The target was a winged helix-turn-helix domain-containing protein from Streptosporangiaceae.

Target sequence: MREPWPFEKVAAAVIEGIDRGGYEPDEVLPSETEMMEEYGVAKKTVRAAVALLREQGWVCTVPTIGTFVASRDKWPTAS

Starting nanobody (VHH), numbered sequentially along the chain: QVQLVESGGGSVQAGGSLRLSCAASGSTISDYDMAWFRQAPGKGREGVAVILATPRYADAVKGRFTISQDNAKNTLYLQMNSLKPEDTAMYYCAAIPKGLGFGRLPKEGLVDYWGQGTQVTVSS

Co-folded model of the target and the binder:
């Protein structure tokens, strides 16, 4: 079966939401289940998207707490 | 070029009901995550309800407000029951590109198109 969105597209949507002020630094991202429902994608796709976001500096993961938006100074957008 | 025109606002006594409508033109509302925001005097504009995979509501309005849309009429609705003086605000229709907000009420930065607003005043 094919997933509607590749993980890169999921990550891009989250990045745009962060960039436009939909999520503030230190705000916790929606759960994996919520992301699966909203994007219509499998858990592995959500996890890959979050991994990409973390690698690029958009989010941080804290064990037992979750994934949250990183401080603005860590974002890769150096505009 | 999406235009959003709200209607249905007005003055009502506490406990009353109002139904807000938002007629859209220039695009199909099913291509957006449609939402209602409100702004009380001296406050920021805040999300009230949004249609995502399921409807989502601010805690202050849960159980009293119902968001819905009629794609055939290209119209978004907000049924407001059991109104309280705290609900007094300018209510705005908003169109958000799909996929930008999820699991949460949207913040105004996600909105591509705003309506002009319709005033709701609830007196005690």
């Amino acid at each position: 079966m094919r997933e509607p969105w590749p993980f890169e597209k999921v990550a891009a949507a989250v990045i745009e939401g962060i960039d436009r002020g939909g999520y503030e630094p230190d705000e916790v991202l929606p759960s994996e289940t919520e992301m699966m429902e909203e994007y219509g994608v499998a858990k592995k796709t959500v996890r890959a998207a979050v991994a990409l976001l973390r690698e690029q500096g958009w989010v941080c993961t804290v064990p037992t707490i979750g994934t949250f938006v990183a401080s603005r100074d860590k974002w890769p957008t150096a505009s | 070029q999406v235009q959003l025109v709200e209607s249905g606002g007005g003055s009502v006594q506490a406990g009353g009901s109002l139904r807000l409508s938002c007629a859209a033109s220039g695009s199909t509302i099913s291509d957006y995550d449609m939402a209602w925001f409100r702004q009380a005097p001296g406050k920021g504009r805040e999300g009230v309800a949004v249609i995502l995979a399921t409807p989502r509501y601010a805690d202050a309005v849960k159980g009293r407000f119902t968001i819905s849309q009629d794609n055939a009429k290209n119209t978004l609705y907000l049924q407001m029951n059991s109104l309280k003086p705290e609900d007094t605000a300018m209510y705005y229709c908003a169109a958000i590109p799909k996929g930008l907000g999820f699991g949460r009420l949207p913040k105004e930065g996600l909105v591509d198109y705003w309506g002009q607003g319709t005033q709701v005043t609830v007196s005690s």

None of these binders was made or tested; all structures and binding effects were computed.

The first design carried p.Asp31Ser, and the predicted call was essentially unchanged binding. The binder's Asp31, in CDR1, had no steady contact with the target, so there was probably little to lose, although the variant could not be placed reliably. The starting sequence remained the incumbent.

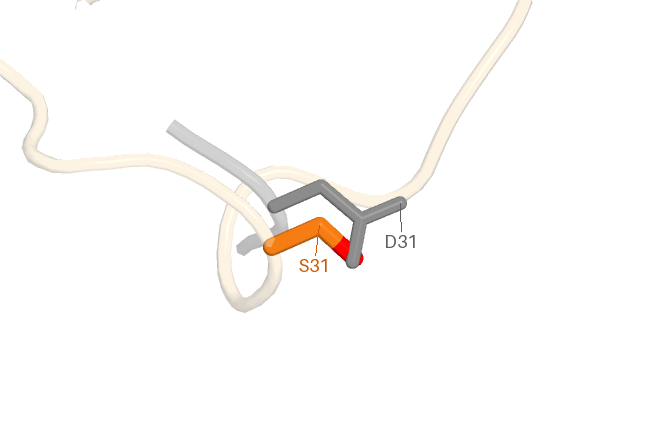
Close-up of p.Asp31Ser, with the old side chain gray and the new one orange; target residues, blue in these views, are too distant to be drawn here. Dashes in these pictures mark polar contacts in a single prediction; a bond that most other predictions lack is treated as absent in the text.

With p.Leu52Tyr/p.Phe102Gly in the binder, predicted affinity roughly held. In CDR2, Tyr52 rested against the target's Glu38, which leucine had only grazed. In CDR3, glycine gave up most of Phe102's packing against the target's Val14, Tyr23, Pro30, Met35, Glu38 and Tyr39. Gain and loss may have cancelled, and the incumbent stayed.

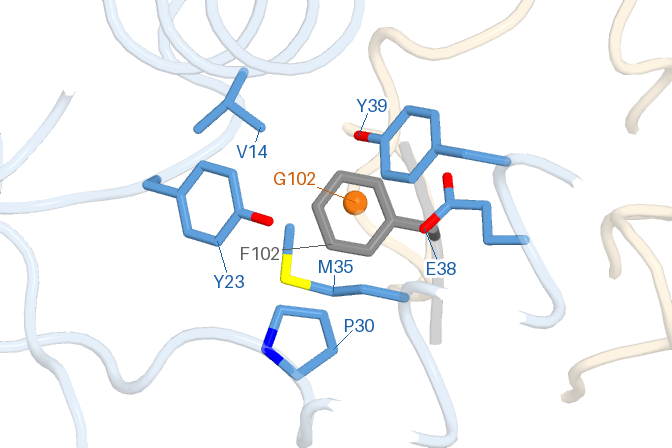
p.Phe102Gly beside target Val14, Tyr23, Pro30, Met35, Glu38 and Tyr39.

For p.Leu100Gly/p.Phe102Leu, the computed effect on binding was about neutral. Both mutations shrank CDR3 side chains: Leu100 had lain against the target's Glu16 and Arg20, and Phe102 in the largely hydrophobic patch around its Tyr23. The variant's placement was too uncertain to explain the tie, and neither mutation was kept.

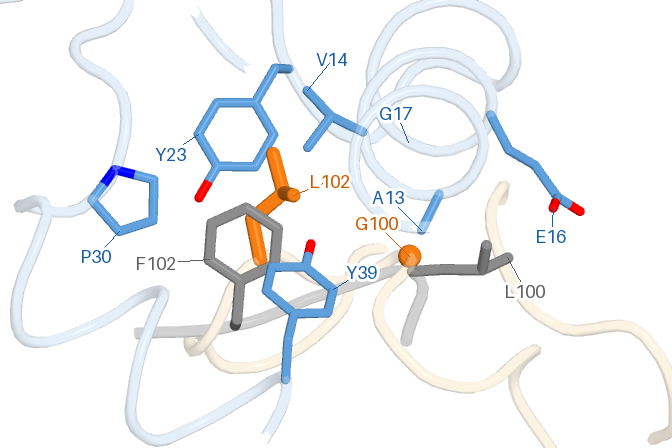
p.Leu100Gly/p.Phe102Leu with target Ala13, Val14, Glu16, Gly17, Tyr23, Pro30 and Tyr39.

The binder was next altered by p.Leu100Gly alone, which loosened its predicted grip. No dependable pose emerged, but glycine had no side chain to cover the target helix at Glu16 and Arg20. By comparison, Leu102 may have offset that loss in the previous design.

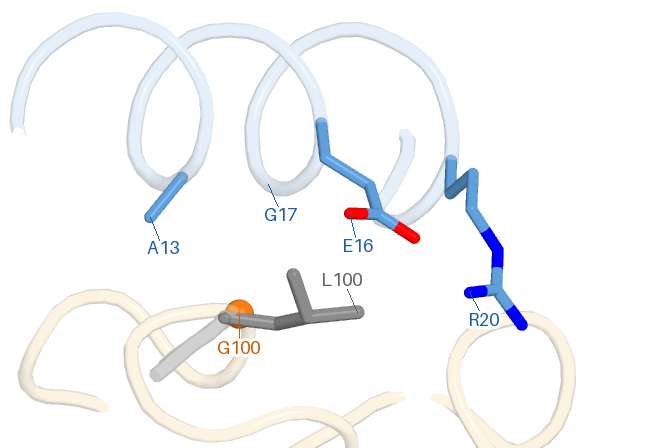
p.Leu100Gly near target Ala13, Glu16, Gly17 and Arg20.

When p.Leu110Arg was introduced, the modelled complex was weaker. Leu110, in CDR3, had nestled against the target's Gly17, Arg20 and Gly22, with its backbone hydrogen-bonded to Arg20. The new arrangement was unresolved; a long, charged side chain plausibly made a poor substitute for that close nonpolar fit.

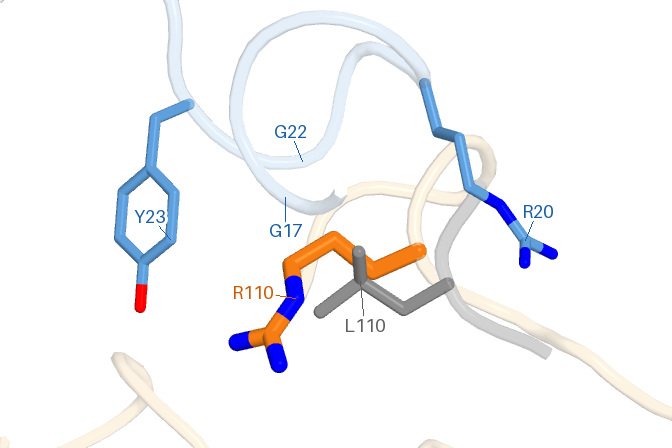
p.Leu110Arg among target Gly17, Arg20, Gly22 and Tyr23.

Modelling p.Gly99Pro suggested poorer binding. The backbone of Gly99, in CDR3, had formed a hydrogen bond to the target's Tyr39. Proline restricts backbone angles and lacks an amide hydrogen, either of which could have disturbed the loop, though no reliable pose showed how.

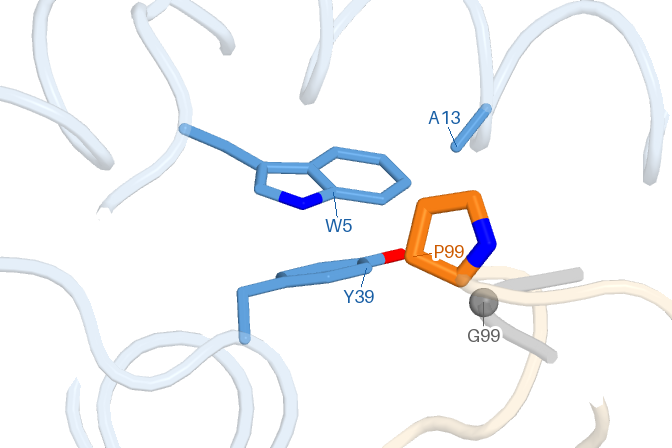
p.Gly99Pro with target Trp5, Ala13 and Tyr39.

Next came p.Gly99Ser/p.Leu110Glu, and the predicted call was reduced binding. Serine added a side chain where the binder's backbone met target Tyr39, while glutamate replaced the leucine lying against target Arg20. Any charge attraction was apparently insufficient, but the pose was uncertain and neither mutation could be blamed alone.

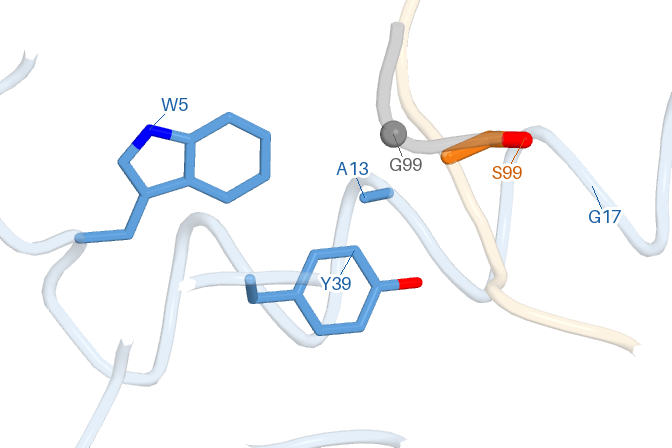
p.Gly99Ser near target Trp5, Ala13, Gly17 and Tyr39.

Putting p.Asp112Gln into the binder lowered predicted affinity. Asp112, in CDR3, had formed a salt bridge with the target's Arg20. The variant found no settled position, and neutral glutamine could not have supplied the same charge pairing.

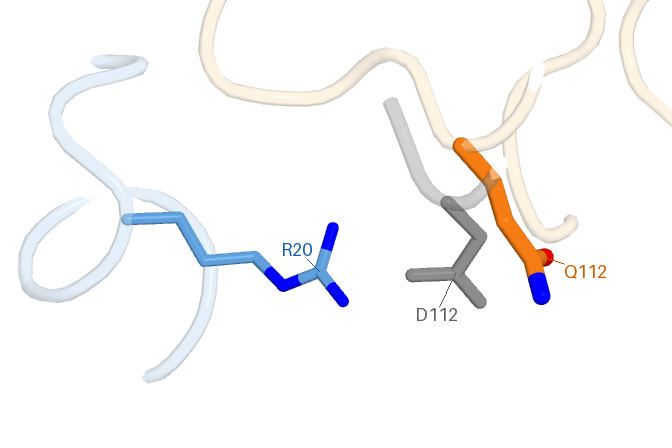
p.Asp112Gln opposite target Arg20.

For p.Asp112Glu, the computed effect was unfavorable. Glutamate preserved the charge, yet this variant also lacked a trustworthy pose. Together, the two mutations suggested that pairing with target Arg20 depended on aspartate's short reach as well as its charge.

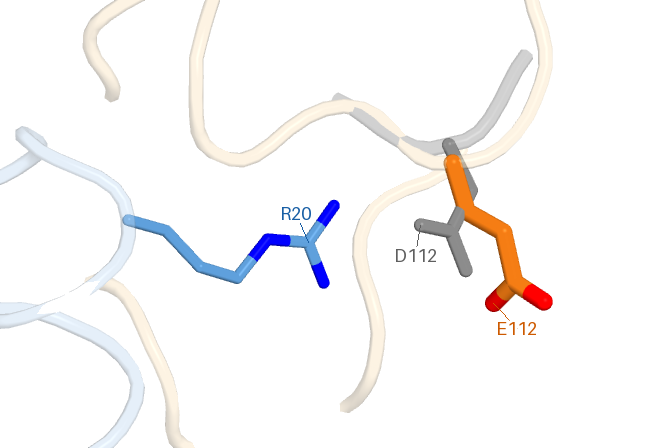
p.Asp112Glu opposite target Arg20.

Altering the binder by p.Leu100Lys loosened its predicted hold. Lysine might have paired with target Glu16, but it also brought a positive charge toward target Arg20, where leucine had packed without repulsion. With the placement in doubt, that explanation remained an inference.

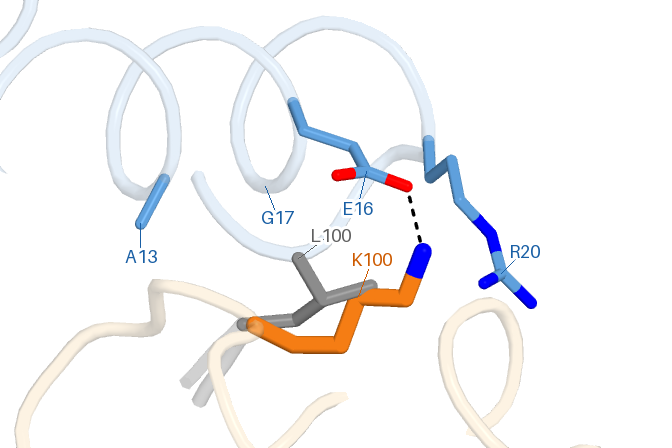
p.Leu100Lys beside target Ala13, Glu16, Gly17 and Arg20.

With p.Leu110Asn introduced, the complex was expected to be weaker. Asparagine was close to leucine in size but polar, and its contacts could not be established. Read alongside the arginine result, this suggested that the target surface at Gly17, Arg20 and Gly22 preferred a nonpolar partner.

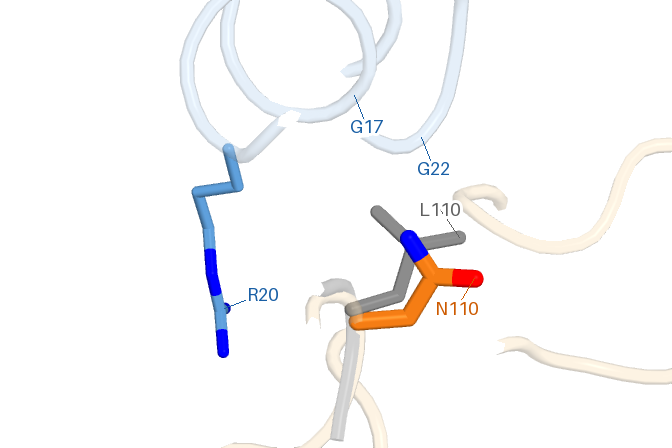
p.Leu110Asn with target Gly17, Arg20 and Gly22.

Modelling p.Leu100Gln/p.Gly109Ile suggested better binding. Gln100 still packed against target Glu16, added Gly17, and hydrogen-bonded to Arg20 through its side chain and to Tyr23 through its backbone. A neutral amide plausibly suited this charged helix face, offering bulk that glycine lacked without lysine's charge. Ile109, in CDR3, only brushed target Arg20, Gly21 and Gly22, much as glycine had brushed Arg20. The binder's Ala53 also gained contact with target Glu37 and Glu38, including a backbone hydrogen bond to the latter. Credit could not be divided, and the pair became the incumbent.

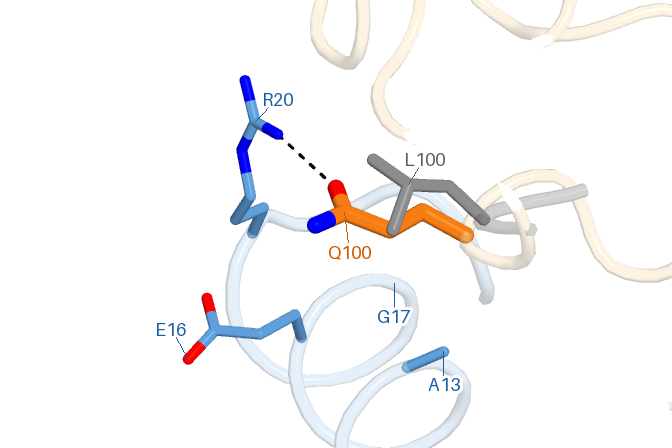
p.Leu100Gln against target Ala13, Glu16, Gly17 and Arg20.

The following design added p.Phe102Met, and the predicted call was enhanced binding. In the incumbent, Phe102 had contacted target Val14, Tyr23, Leu29, Pro30 and Val69, with a backbone hydrogen bond to Tyr23. Methionine retained only the packing on Val14, Tyr23 and Pro30. The binder's Arg104 gained contact with target Pro30 and its Ile109 with target Gly21, but salt bridges from binder Arg56 to target Glu38 and binder Arg104 to target Glu27 disappeared. A flexible hydrophobic chain may have fitted more easily, though the contacts did not clearly explain the gain. Met102 was carried forward.

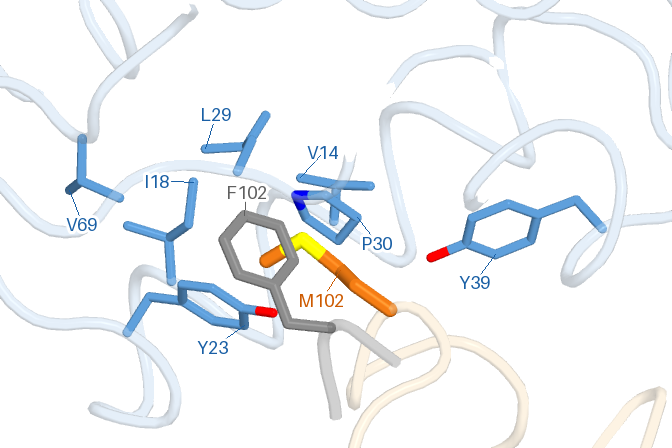
p.Phe102Met among target Val14, Ile18, Tyr23, Leu29, Pro30, Tyr39 and Val69.

When p.Asp33Lys/p.Ile109Pro went into the binder, predicted affinity fell sharply. In CDR1, Lys33 turned a like-charge encounter with target Glu38 into a salt bridge, while Pro109 kept isoleucine's contact with target Gly21 but lost Arg20. The pose shifted, and the binder's Leu52 and Ala53 came away from Glu38. The new bridge and fresh backbone hydrogen bonds from the binder's Met102 evidently did not compensate. Either mutation could have been responsible, and both were dropped.

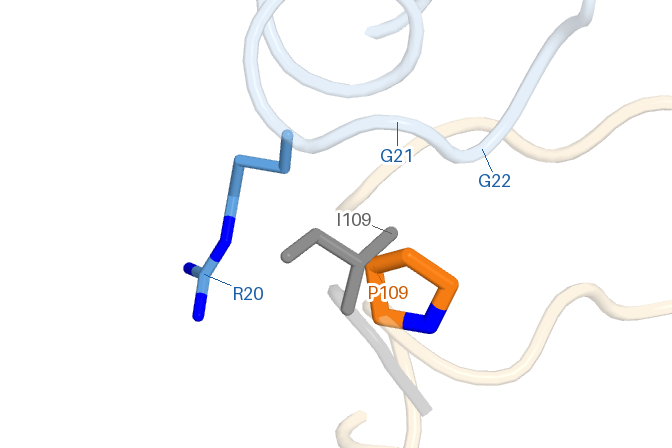
p.Ile109Pro beside target Arg20, Gly21 and Gly22.

For p.Lys98Asn, the computed effect was favorable. Both side chains at this CDR3 position leaned on the target's Trp5, but the binder's Asp33 now formed a salt bridge with target Arg2. Removing a nearby positive charge may have let that arginine approach. The binder's Met102 also reached target Gly17, while its Leu110 lost that contact and its Arg104 left target Tyr23 and Val28. This design became the incumbent.

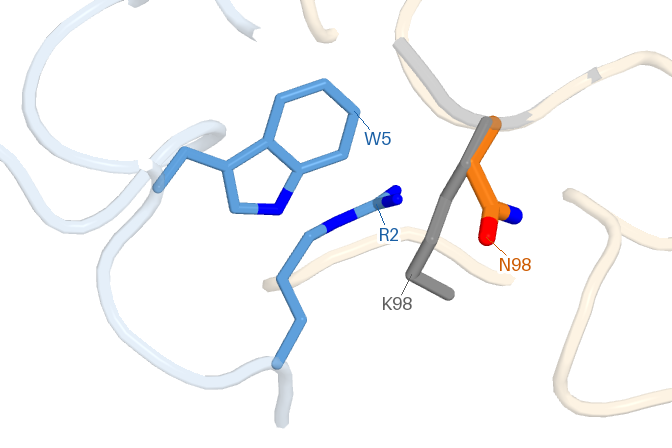
p.Lys98Asn with target Arg2 and Trp5.

The binder was then altered by p.Pro55Ile/p.Leu105Ile, and its predicted grip tightened. Neither position, in CDR2 and CDR3 respectively, touched the target steadily before or after. Packing of binder Leu52 on target Glu38 and of binder Met102 on target Gly17 was lost, so the contacts offered no explanation. An indirect effect on loop shape was possible. Both mutations were kept.

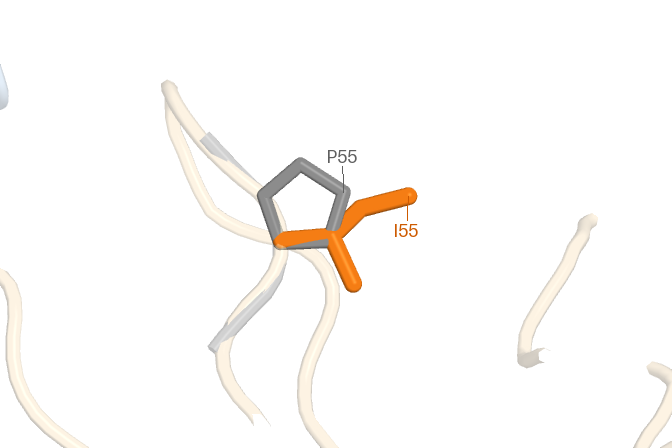
p.Pro55Ile, with no target residue close enough to be drawn.

When p.Lys107Asp was introduced, the modelled complex was much weaker. Lys107, in CDR3, had lain across target Gly22 and formed a salt bridge with Glu27. The variant could not be positioned with confidence, but reversing the charge probably replaced attraction with repulsion from a target loop carrying both Glu24 and Glu27.

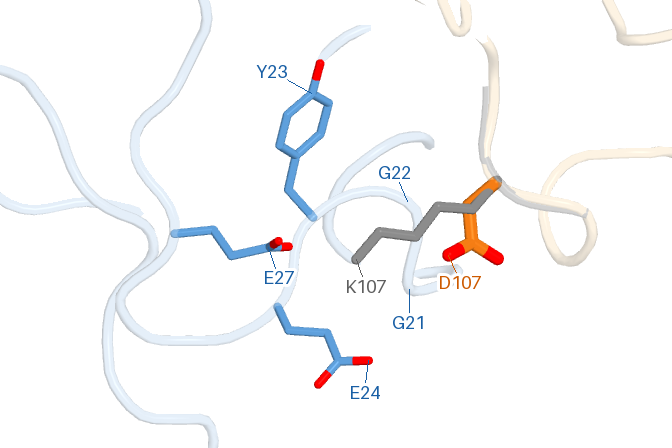
p.Lys107Asp, laid onto the earlier design's pose, with target Gly21, Gly22, Tyr23, Glu24 and Glu27.

Modelling p.Leu52Asn/p.Leu110Thr suggested far poorer binding, with no reliable pose. The binder's Leu52 had only skimmed target Arg2 and Glu38, whereas its Leu110 had packed against target Arg20 and Gly22. Earlier losses with polar residues at 110 made threonine the likelier cause, but this design did not isolate it.

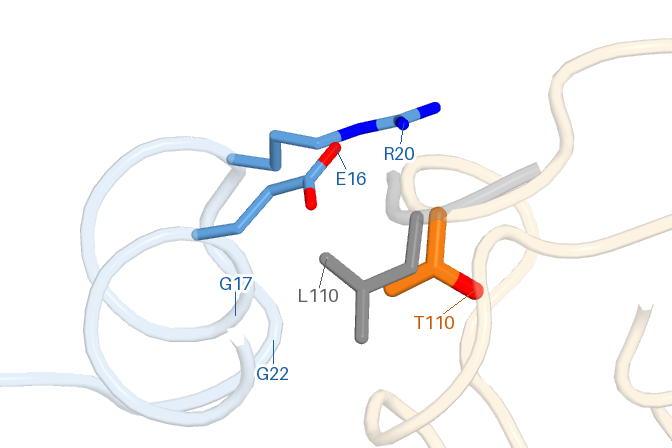
p.Leu110Thr near target Glu16, Gly17, Arg20 and Gly22.

The mutation p.Asp31Ser was revisited on the current incumbent, and the predicted call was little change in binding. Neither aspartate nor serine made steady contact with the target, consistent with a position outside the interface. The incumbent stood.

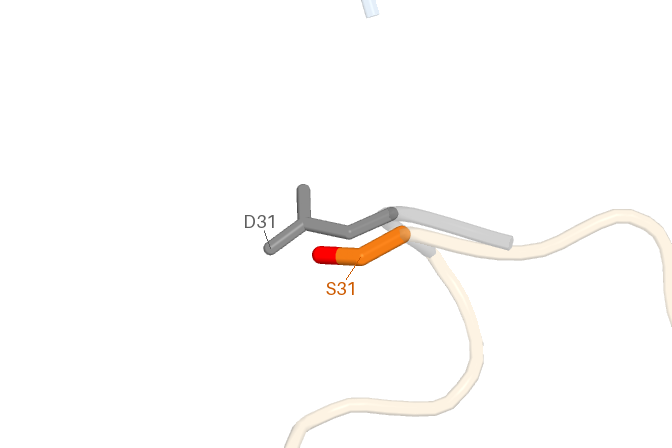
p.Asp31Ser, with no target residue within drawing distance.

The best design overall was p.Pro55Ile/p.Lys98Asn/p.Leu100Gln/p.Phe102Met/p.Leu105Ile/p.Gly109Ile, predicted to bind far better than the starting nanobody, with a confidently modelled interface.

Final sequence: QVQLVESGGGSVQAGGSLRLSCAASGSTISDYDMAWFRQAPGKGREGVAVILATIRYADAVKGRFTISQDNAKNTLYLQMNSLKPEDTAMYYCAAIPNGQGMGRIPKEILVDYWGQGTQVTVSS

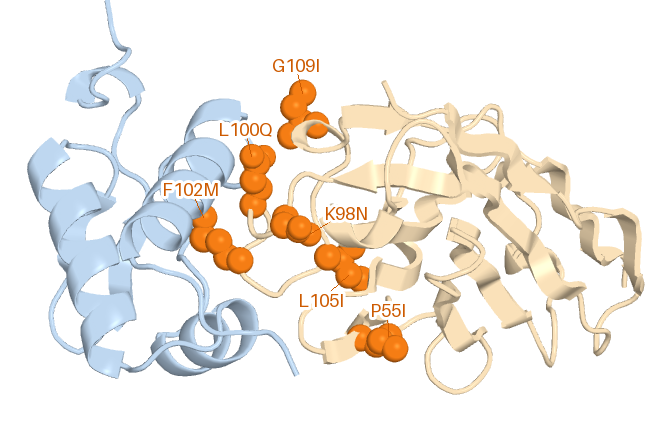
The whole final complex, with the target pale blue, the binder pale orange and side chains that differ from the start as orange spheres.

The predictions favored a binder whose CDR3 surrounded the target's Arg20. That meant a neutral hydrogen-bonding glutamine at binder position 100, leucine at 110 and specifically aspartate at 112, with Ile109 alongside. They also favored flexible, hydrophobic methionine at 102, which ended up against target Val14, Ile18, Tyr23, Leu29, Pro30 and Met35. Glycine at 99 preserved the backbone bond to target Tyr39, and asparagine outperformed lysine at 98, beside target Trp5.

Complementary charges completed the modelled interface. Binder Lys107 paired with target Glu27, and binder Asp33 with target Arg2. The binder's Arg104 and Arg56, never mutated, met target Glu34 and Glu37 respectively.

The predictions argued against proline at binder position 99, glycine alone or lysine at 100, an acid at 107, polar or charged residues at 110, and even a conservative swap to glutamate at 112. Position 31 offered no gain from serine, and the isoleucines at 55 and 105 were favored only as a pair, for reasons the contacts did not reveal.